Minibinder design against a cyanobacterial LppP/LprE family lipoprotein

The target was an LppP/LprE family lipoprotein from Cyanobacteriota, possibly just one domain of it.

Target sequence: MGFFASLASSSLMVGAMLLAPGAIAQSDPSGVWLDSDTNWNSPNAALPPAPVVEGGGNLPNCLDSVRPAALYEDALVEAAGWTLTGAAQIFGDTTVVTGMANADGMCRPLAYQVFVFTDGTFSGTLSPIPMDARTDGSLITADLYREGYLSASFNRYAPEDALCCASRSSVLFYQVERLNDAPVVVPQLPASTSPNS

Starting binder, 79 residues: MARRVSEAEIKELVADQKLLAQYRGELSDGSPFVIEQYERGVVFEYEDPDGEIIFYLFEFDDEAEARAFFRALRRYLSR

The two are predicted to dock like this:
Amino acid sequence: MGFFASLASSSLMVGAMLLAPGAIAQSDPSGVWLDSDTNWNSPNAALPPAPVVEGGGNLPNCLDSVRPAALYEDALVEAAGWTLTGAAQIFGDTTVVTGMANADGMCRPLAYQVFVFTDGTFSGTLSPIPMDARTDGSLITADLYREGYLSASFNRYAPEDALCCASRSSVLFYQVERLNDAPVVVPQLPASTSPNS
Amino acid sequence: MARRVSEAEIKELVADQKLLAQYRGELSDGSPFVIEQYERGVVFEYEDPDGEIIFYLFEFDDEAEARAFFRALRRYLSR
Repeated sequence: MGFFASLASSSLMVGAMLLAPGAIAQSDPSGVWLDSDTNWNSPNAALPPAPVVEGGGNLPNCLDSVRPAALYEDALVEAAGWTLTGAAQIFGDTTVVTGMANADGMCRPLAYQVFVFTDGTFSGTLSPIPMDARTDGSLITADLYREGYLSASFNRYAPEDALCCASRSSVLFYQVERLNDAPVVVPQLPASTSPNS
Repeated sequence: MARRVSEAEIKELVADQKLLAQYRGELSDGSPFVIEQYERGVVFEYEDPDGEIIFYLFEFDDEAEARAFFRALRRYLSR
């Protein structure tokens, strides 16, 4: 609903449906960022806020997929509007937290993101934009295998693939580097993409 | 309070609890360890010198107690 941001002061423009023919412009297919070499993380970036889910979404029906905050970093993610899912991972000063803004009818995460912190400082995300379960470029797993070092795998769908069963996957490694004394998650792009067996 | 358990016993005892956090590290001798925080429990896992994986379960009445113990154990093992 960002379509009306510039008219917020009027508040009389409620409910207008603009059925413009034509596409909602999507500048990139969901998983194409895995094939590029452009890092989306920058030093001293703010933790991105959760996207607004029109109608409130499905999270109230999915409490089994939600966990309470247990860490300082969890509270920062929740303060930005995210709902916590999955266990946090910690190695040394590196902490990894997953947040979602919505869930589908089977309580798979939608509009979700993985956040990395270094000694309590937000250091970046594992994807440039939030992901949706069962879409191209959506996360399969993320592993903090050493302080400041992560790997992740992602679904890669061909147009004919069933939703259950992406035909390929991408593996991407990340390391936390210091740029101008700020910790930044640097993806080692492009990802390695291969057929699933 | 603390008891040594098998992996199968852990899965049964925490089956109704969410895993909240996992801390990984190395002991001073280089042996890997894992501490896991559940809603009402903490699991300490490490590899002994012979390669055997050892598990200890600590059970608590509530999440705040489990969280406090998780933090204390992390500090102790990080020295």

The target's site comprised a strand from Ala88 to Phe91 with flanking Ala87 and Gly92, helical Leu63 and Asp64, a loop from Val66 to Leu71, and strand residues Asp143 to Tyr145. The binder's first strand paired with the target through backbone hydrogen bonds to Ala88 and Ile90, with its second helix alongside. All structures and binding effects described here were inferred by computation, not observed in experiments.

Each design made substitutions in the best binder so far, called the parent, and was compared with it.

1. Ala21Ile left predicted affinity about the same. In the binder's first strand, alanine had only grazed the target, whereas isoleucine packed against target Ala70, Leu71 and Ile90. Binder Lys18, Leu20 and Phe70 each lost a packing contact, which may have offset the gain. The substitution was not kept.

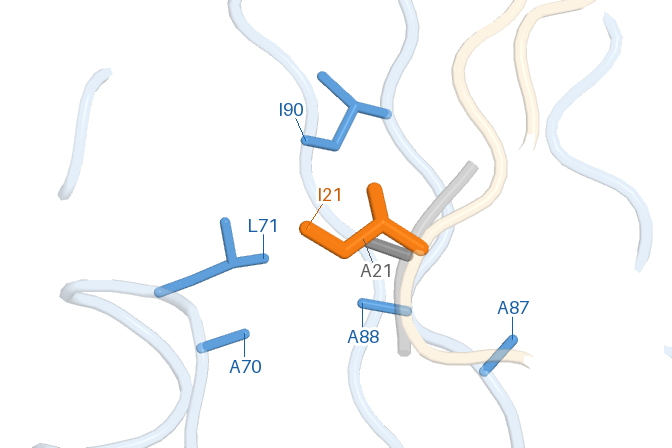
Ala21Ile beside target Ala70, Leu71, Ala87, Ala88 and Ile90, with the old side chain in gray, the new one in orange and target residues in blue. These views use one predicted model apiece and draw its polar contacts as dashes; a bond that most other predictions lack is treated as absent in the text.

2. Leu20Trp with Arg67Lys lowered predicted affinity, and both were dropped. On the strand, tryptophan retained leucine's contacts with target Arg67, Pro68 and Ala88 but lost Ala70, while binder Lys18 stopped packing on target Val66 and Arg67. The new helix lysine touched target Ala70 as arginine had. The bulky indole may have fitted the loop poorly, although its effect was not isolated.

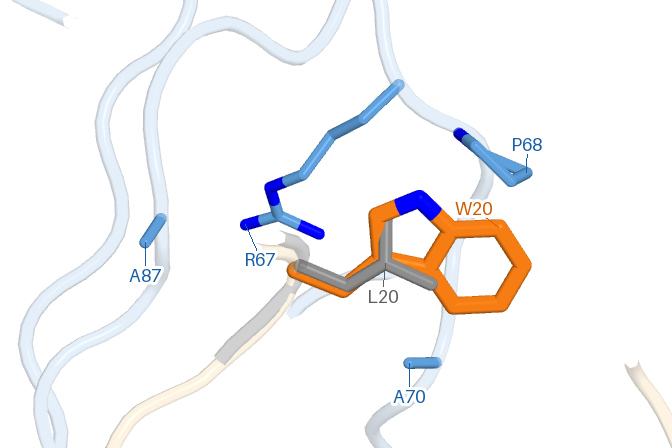
Leu20Trp near target Arg67, Pro68, Ala70 and Ala87, with the old binder laid onto the new pose.

3. With Lys18His and Tyr23Phe, the binder was about as likely to bind, by the model, and the parent stayed. The shorter histidine in the binder's loop kept a hydrogen bond to the target Val66 backbone and packing on Arg67, but lost the Leu63 bond and packing on Asp64 and Val66. Phenylalanine lay against target Ile90 as tyrosine had, so that contact needed no hydroxyl.

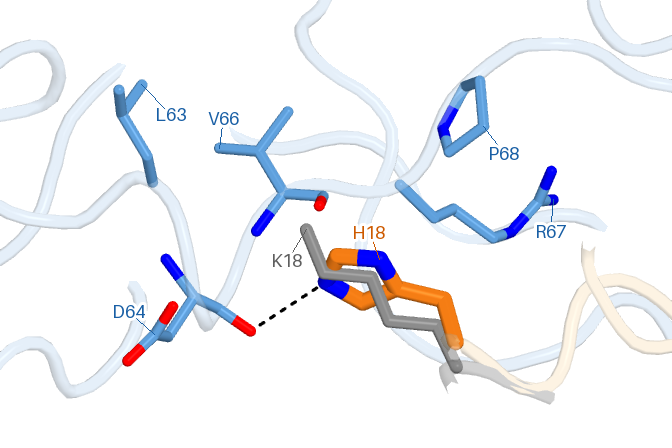
Lys18His with target Leu63, Asp64, Val66, Arg67 and Pro68.

4. Tyr23Arg made no appreciable difference to predicted affinity and was set aside. Both side chains packed from the binder's strand onto target Ile90. The hydrocarbon portion of arginine could plausibly stand in for the ring.

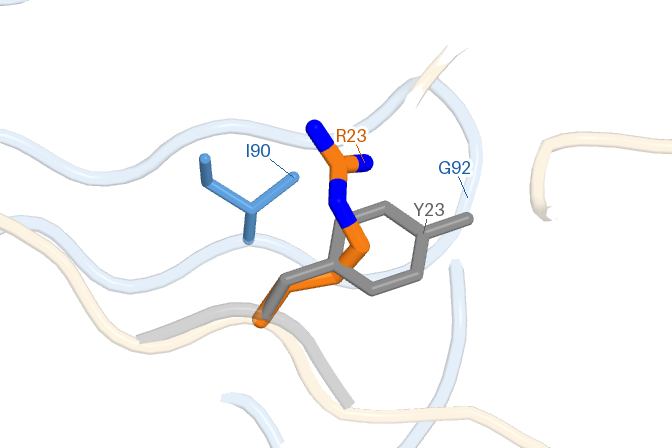
Tyr23Arg beside target Ile90 and Gly92.

5. Gln22Arg with Tyr23Phe made the binder far less likely to bind, by the model, and neither was retained. In the parent, these strand residues had supplied backbone bonds to target Ala88 and Ile90 and packing on Ile90, respectively. The variant could not be placed on the target with confidence, leaving no contacts to explain the drop. Phe23 had been tolerated in design 3, but that did not establish Arg22 as the cause.

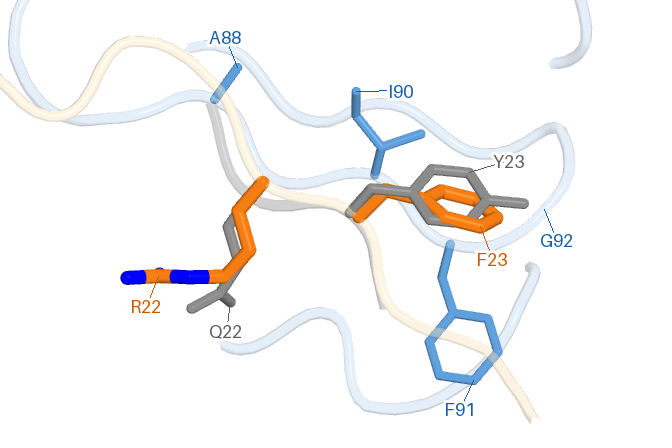
Gln22Arg and Tyr23Phe near target Ala88, Ile90, Phe91 and Gly92, with the variant laid onto the earlier design's pose.

6. Arg24Ile gave lower predicted affinity and was discarded. This strand position kept its backbone bond to target Ile90 and packing on Phe91, but isoleucine could form neither arginine's salt bridge to Asp143 nor its hydrogen bond to the Leu144 backbone. The binder also shifted, bringing its Pro32 and Ile53 against target Phe4 and Phe3. Losing a polar anchor was a likely reason for the decline.

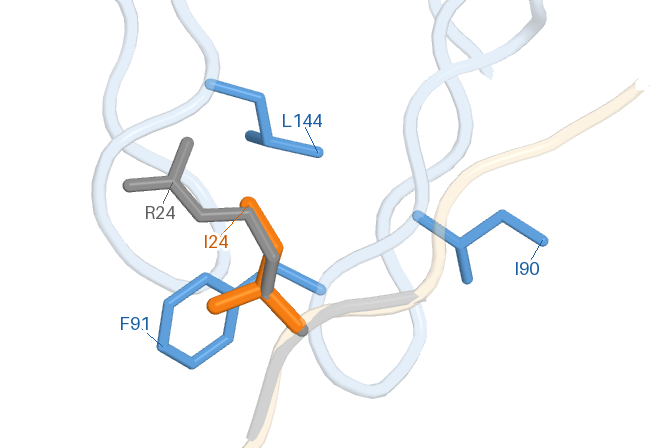
Arg24Ile with target Ile90, Phe91 and Leu144, with the old binder laid onto the new pose.

7. Tyr23Leu raised predicted affinity, and this design became the parent. Leucine packed on target Ile90, just as tyrosine had, so no new contact accounted for the gain. A compact aliphatic side chain may simply have fitted the isoleucine better.

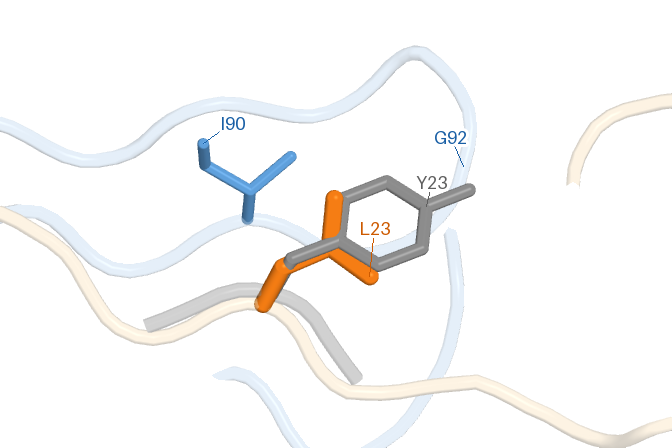
Tyr23Leu beside target Ile90 and Gly92.

8. Phe70Leu with Arg74Gln was less likely to bind, by the model, and was not pursued. Both original residues had reached target Ile90 from the binder's second helix. Leucine made no lasting contact, and glutamine only brushed target Gly92. A new hydrogen bond from binder Arg67 to the target Ala70 backbone apparently did not compensate for the lost packing.

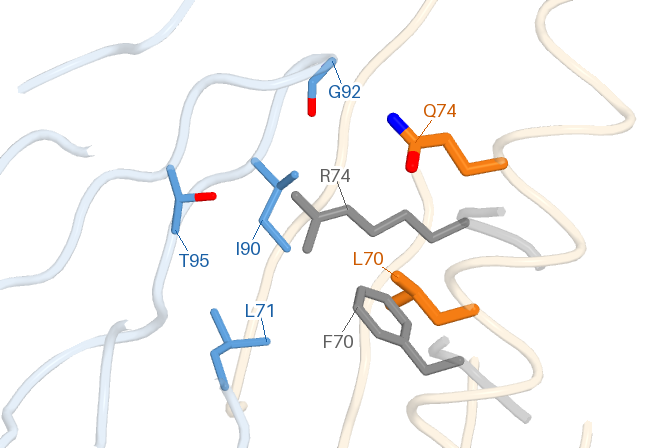
Arg74Gln and Phe70Leu with target Leu71, Ile90, Gly92 and Thr95.

9. Predicted affinity held steady with Gln22Met, which was not adopted. Methionine preserved the strand's hydrogen bonds to target Ala88 and Ile90, as expected for bonds made by the backbone. Binder Arg74 gained a hydrogen bond to target Thr95 without evident benefit.

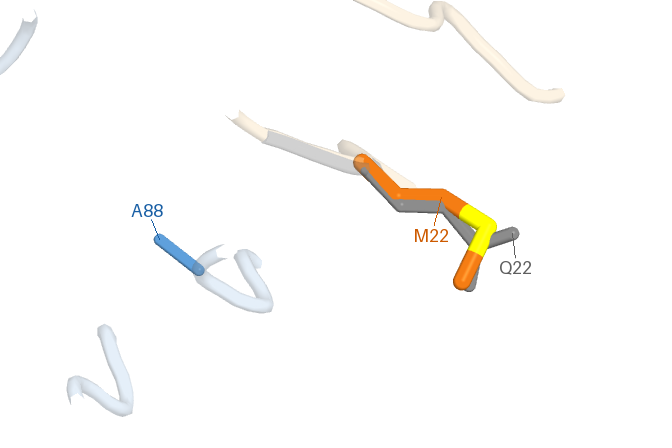
Gln22Met beside target Ala88.

10. Gly25Trp with Phe70Ile reduced predicted affinity, so the parent remained. Glycine in the strand had skimmed target Phe91, and the much larger tryptophan merely skimmed Gly92. In the helix, isoleucine lost phenylalanine's packing on target Ile90. The decline came despite new contacts from binder Ala21 to target Ala88 and from binder Arg74 to target Glu73 and Thr95, and could not be assigned to either substitution alone.

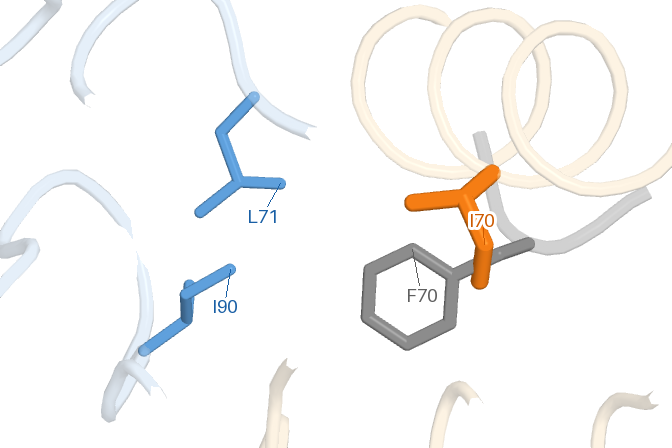
Phe70Ile near target Leu71 and Ile90.

11. Leu23Glu left the binder less likely to bind, by the model, and leucine was retained. Glutamate still touched target Ile90, but it put a carboxylate beside a nonpolar side chain. The cost of partly shielding that charge from water could explain the result.

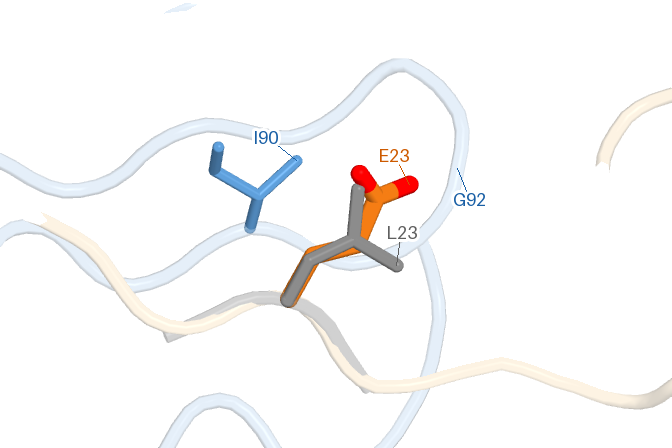
Leu23Glu beside target Ile90 and Gly92.

12. Gln22Asn had little effect on predicted affinity and was not carried forward. Shortening the amide side chain left the backbone pairing with target Ala88 and Ile90 intact, again suggesting that this side chain contributed little.

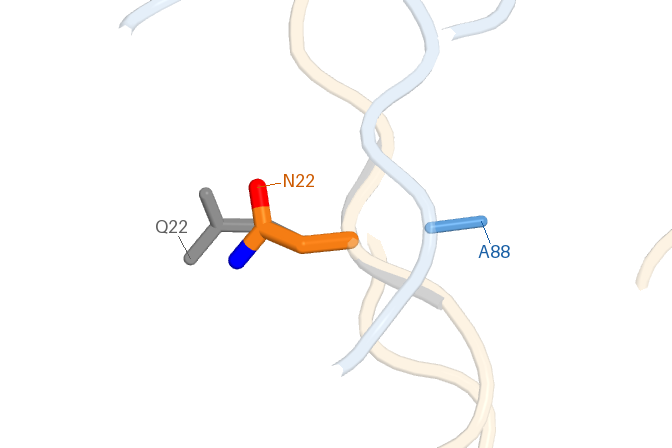
Gln22Asn beside target Ala88.

13. Leu13Arg with Ala21Val gave higher predicted affinity, and both entered the new parent. Position 13, in the binder's first helix, had no persistent target contact before or after. Valine turned alanine's glancing contacts with target Leu71, Ala88 and Ile90 into packing, although binder Phe70 lost its contact with Ile90. Valine suits strands and may have filled this space with less disturbance than isoleucine in design 1, but it was not tested without Arg13.

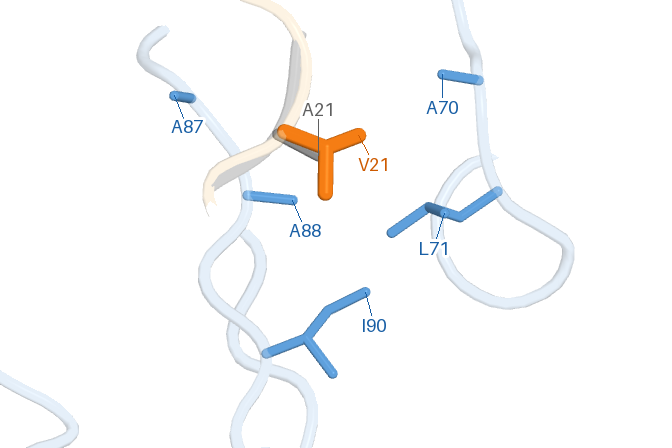
Ala21Val with target Ala70, Leu71, Ala87, Ala88 and Ile90.

14. After Arg24Gln and Glu65Ala, predicted affinity was essentially unchanged, and neither was kept. Glutamine gave up the salt bridge to target Asp143 but preserved the contacts with Ile90 and Phe91 and the hydrogen bond to the Leu144 backbone. Helix position 65 had no regular target contact in either form. Set beside design 6, this suggested that the Leu144 bond mattered more than the charge.

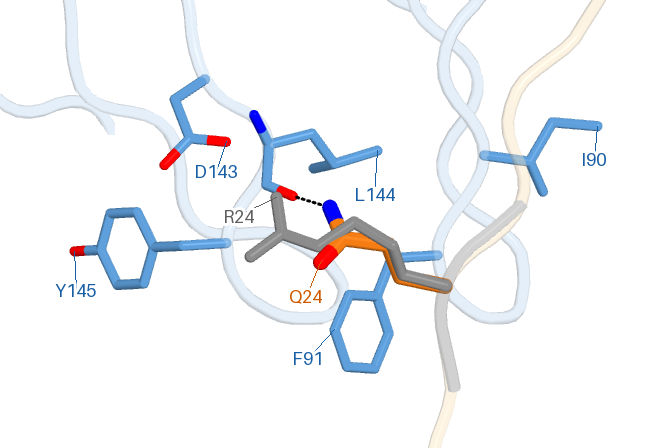
Arg24Gln with target Ile90, Phe91, Asp143, Leu144 and Tyr145.

15. Gln22His was neither more nor less likely to bind, by the model, and the parent stood. Histidine maintained the same backbone bonds to target Ala88 and Ile90. Neighboring binder Val21 stopped packing on target Ala88, at no apparent cost.

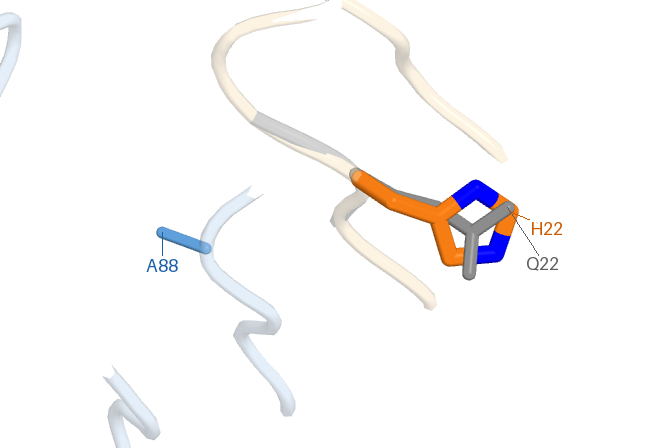
Gln22His beside target Ala88.

16. Arg71His produced no clear change in predicted affinity and was left out. Arginine in the binder's second helix had made only marginal contact with target Ala70, whereas histidine hydrogen-bonded to its backbone. Such a bond may gain little when it replaces one to water.

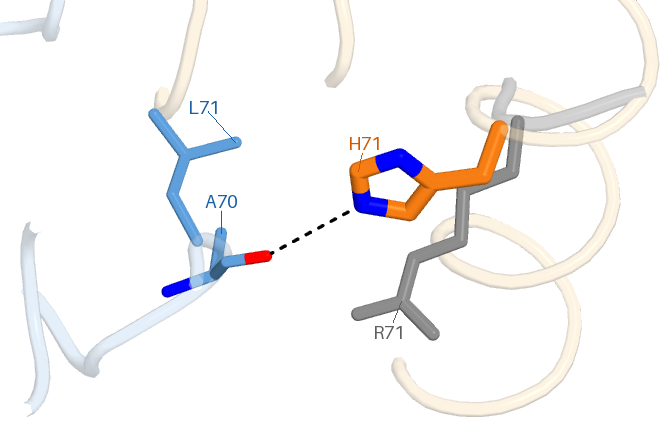
Arg71His near target Ala70 and Leu71.

17. Gln22Arg with Arg24Gln roughly matched the parent in predicted affinity and did not replace it. Arg22 kept the strand pairing with target Ala88 and Ile90. Gln24 again lost the target Asp143 salt bridge while holding the Leu144 backbone bond, in line with design 14.

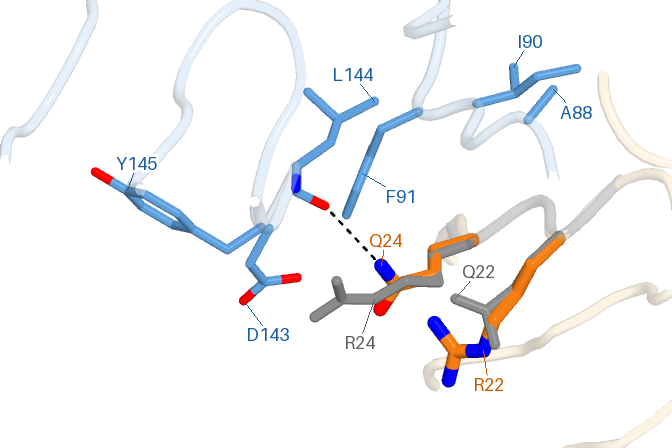
Arg24Gln and Gln22Arg with target Ala88, Ile90, Phe91, Asp143, Leu144 and Tyr145.

18. Gln22Arg alone left predicted affinity about level and was not retained. The backbone bonds to target Ala88 and Ile90 persisted, and binder Glu63 gained packing on target Pro68. Arginine was thus tolerated in this parent, so the large drop in design 5 may have depended on the combination or on the earlier sequence.

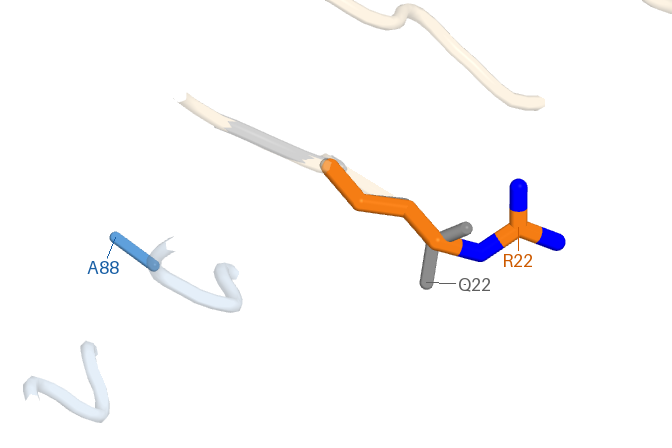
Gln22Arg beside target Ala88.

Design 13 was the best overall, carrying Leu13Arg, Ala21Val and Tyr23Leu. Its predicted affinity was far higher than that of the starting binder, and its interface was modelled with confidence.

Final sequence: MARRVSEAEIKERVADQKLLVQLRGELSDGSPFVIEQYERGVVFEYEDPDGEIIFYLFEFDDEAEARAFFRALRRYLSR

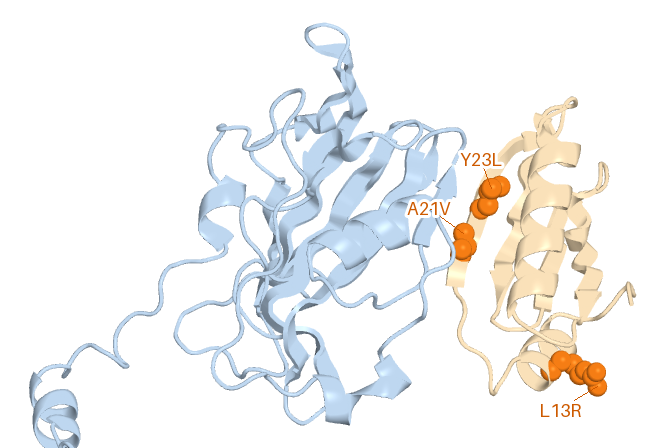
The whole final complex, with the target in pale blue, the binder in pale orange and side chains that differ from the start as orange spheres.

The predictions favored a binder strand paired through the backbones of positions 20, 22 and 24 with target Ala88 and Ile90, backed by compact hydrophobic side chains. Leucine was preferred at binder position 23, against target Ile90. The best design also used Val21 against target Leu71, Ala88 and Ile90, and Leu20 against target Arg67, Pro68 and Ala70. Position 24 appeared to need a hydrogen-bond donor able to reach the target Leu144 backbone, with arginine or glutamine serving, while position 22 accepted varied side chains. Binder Lys18 and Leu19 engaged the target's loops, and binder Arg67 and Arg74 added helix packing on target Ala70 and Ile90.

The predictions argued against glutamate at binder position 23 and isoleucine at 24. They also disfavored Arg22 combined with Phe23, and designs that introduced tryptophan at 20 or 25 or replaced Phe70 with a smaller aliphatic residue, although each of those changes was tested only in a pair.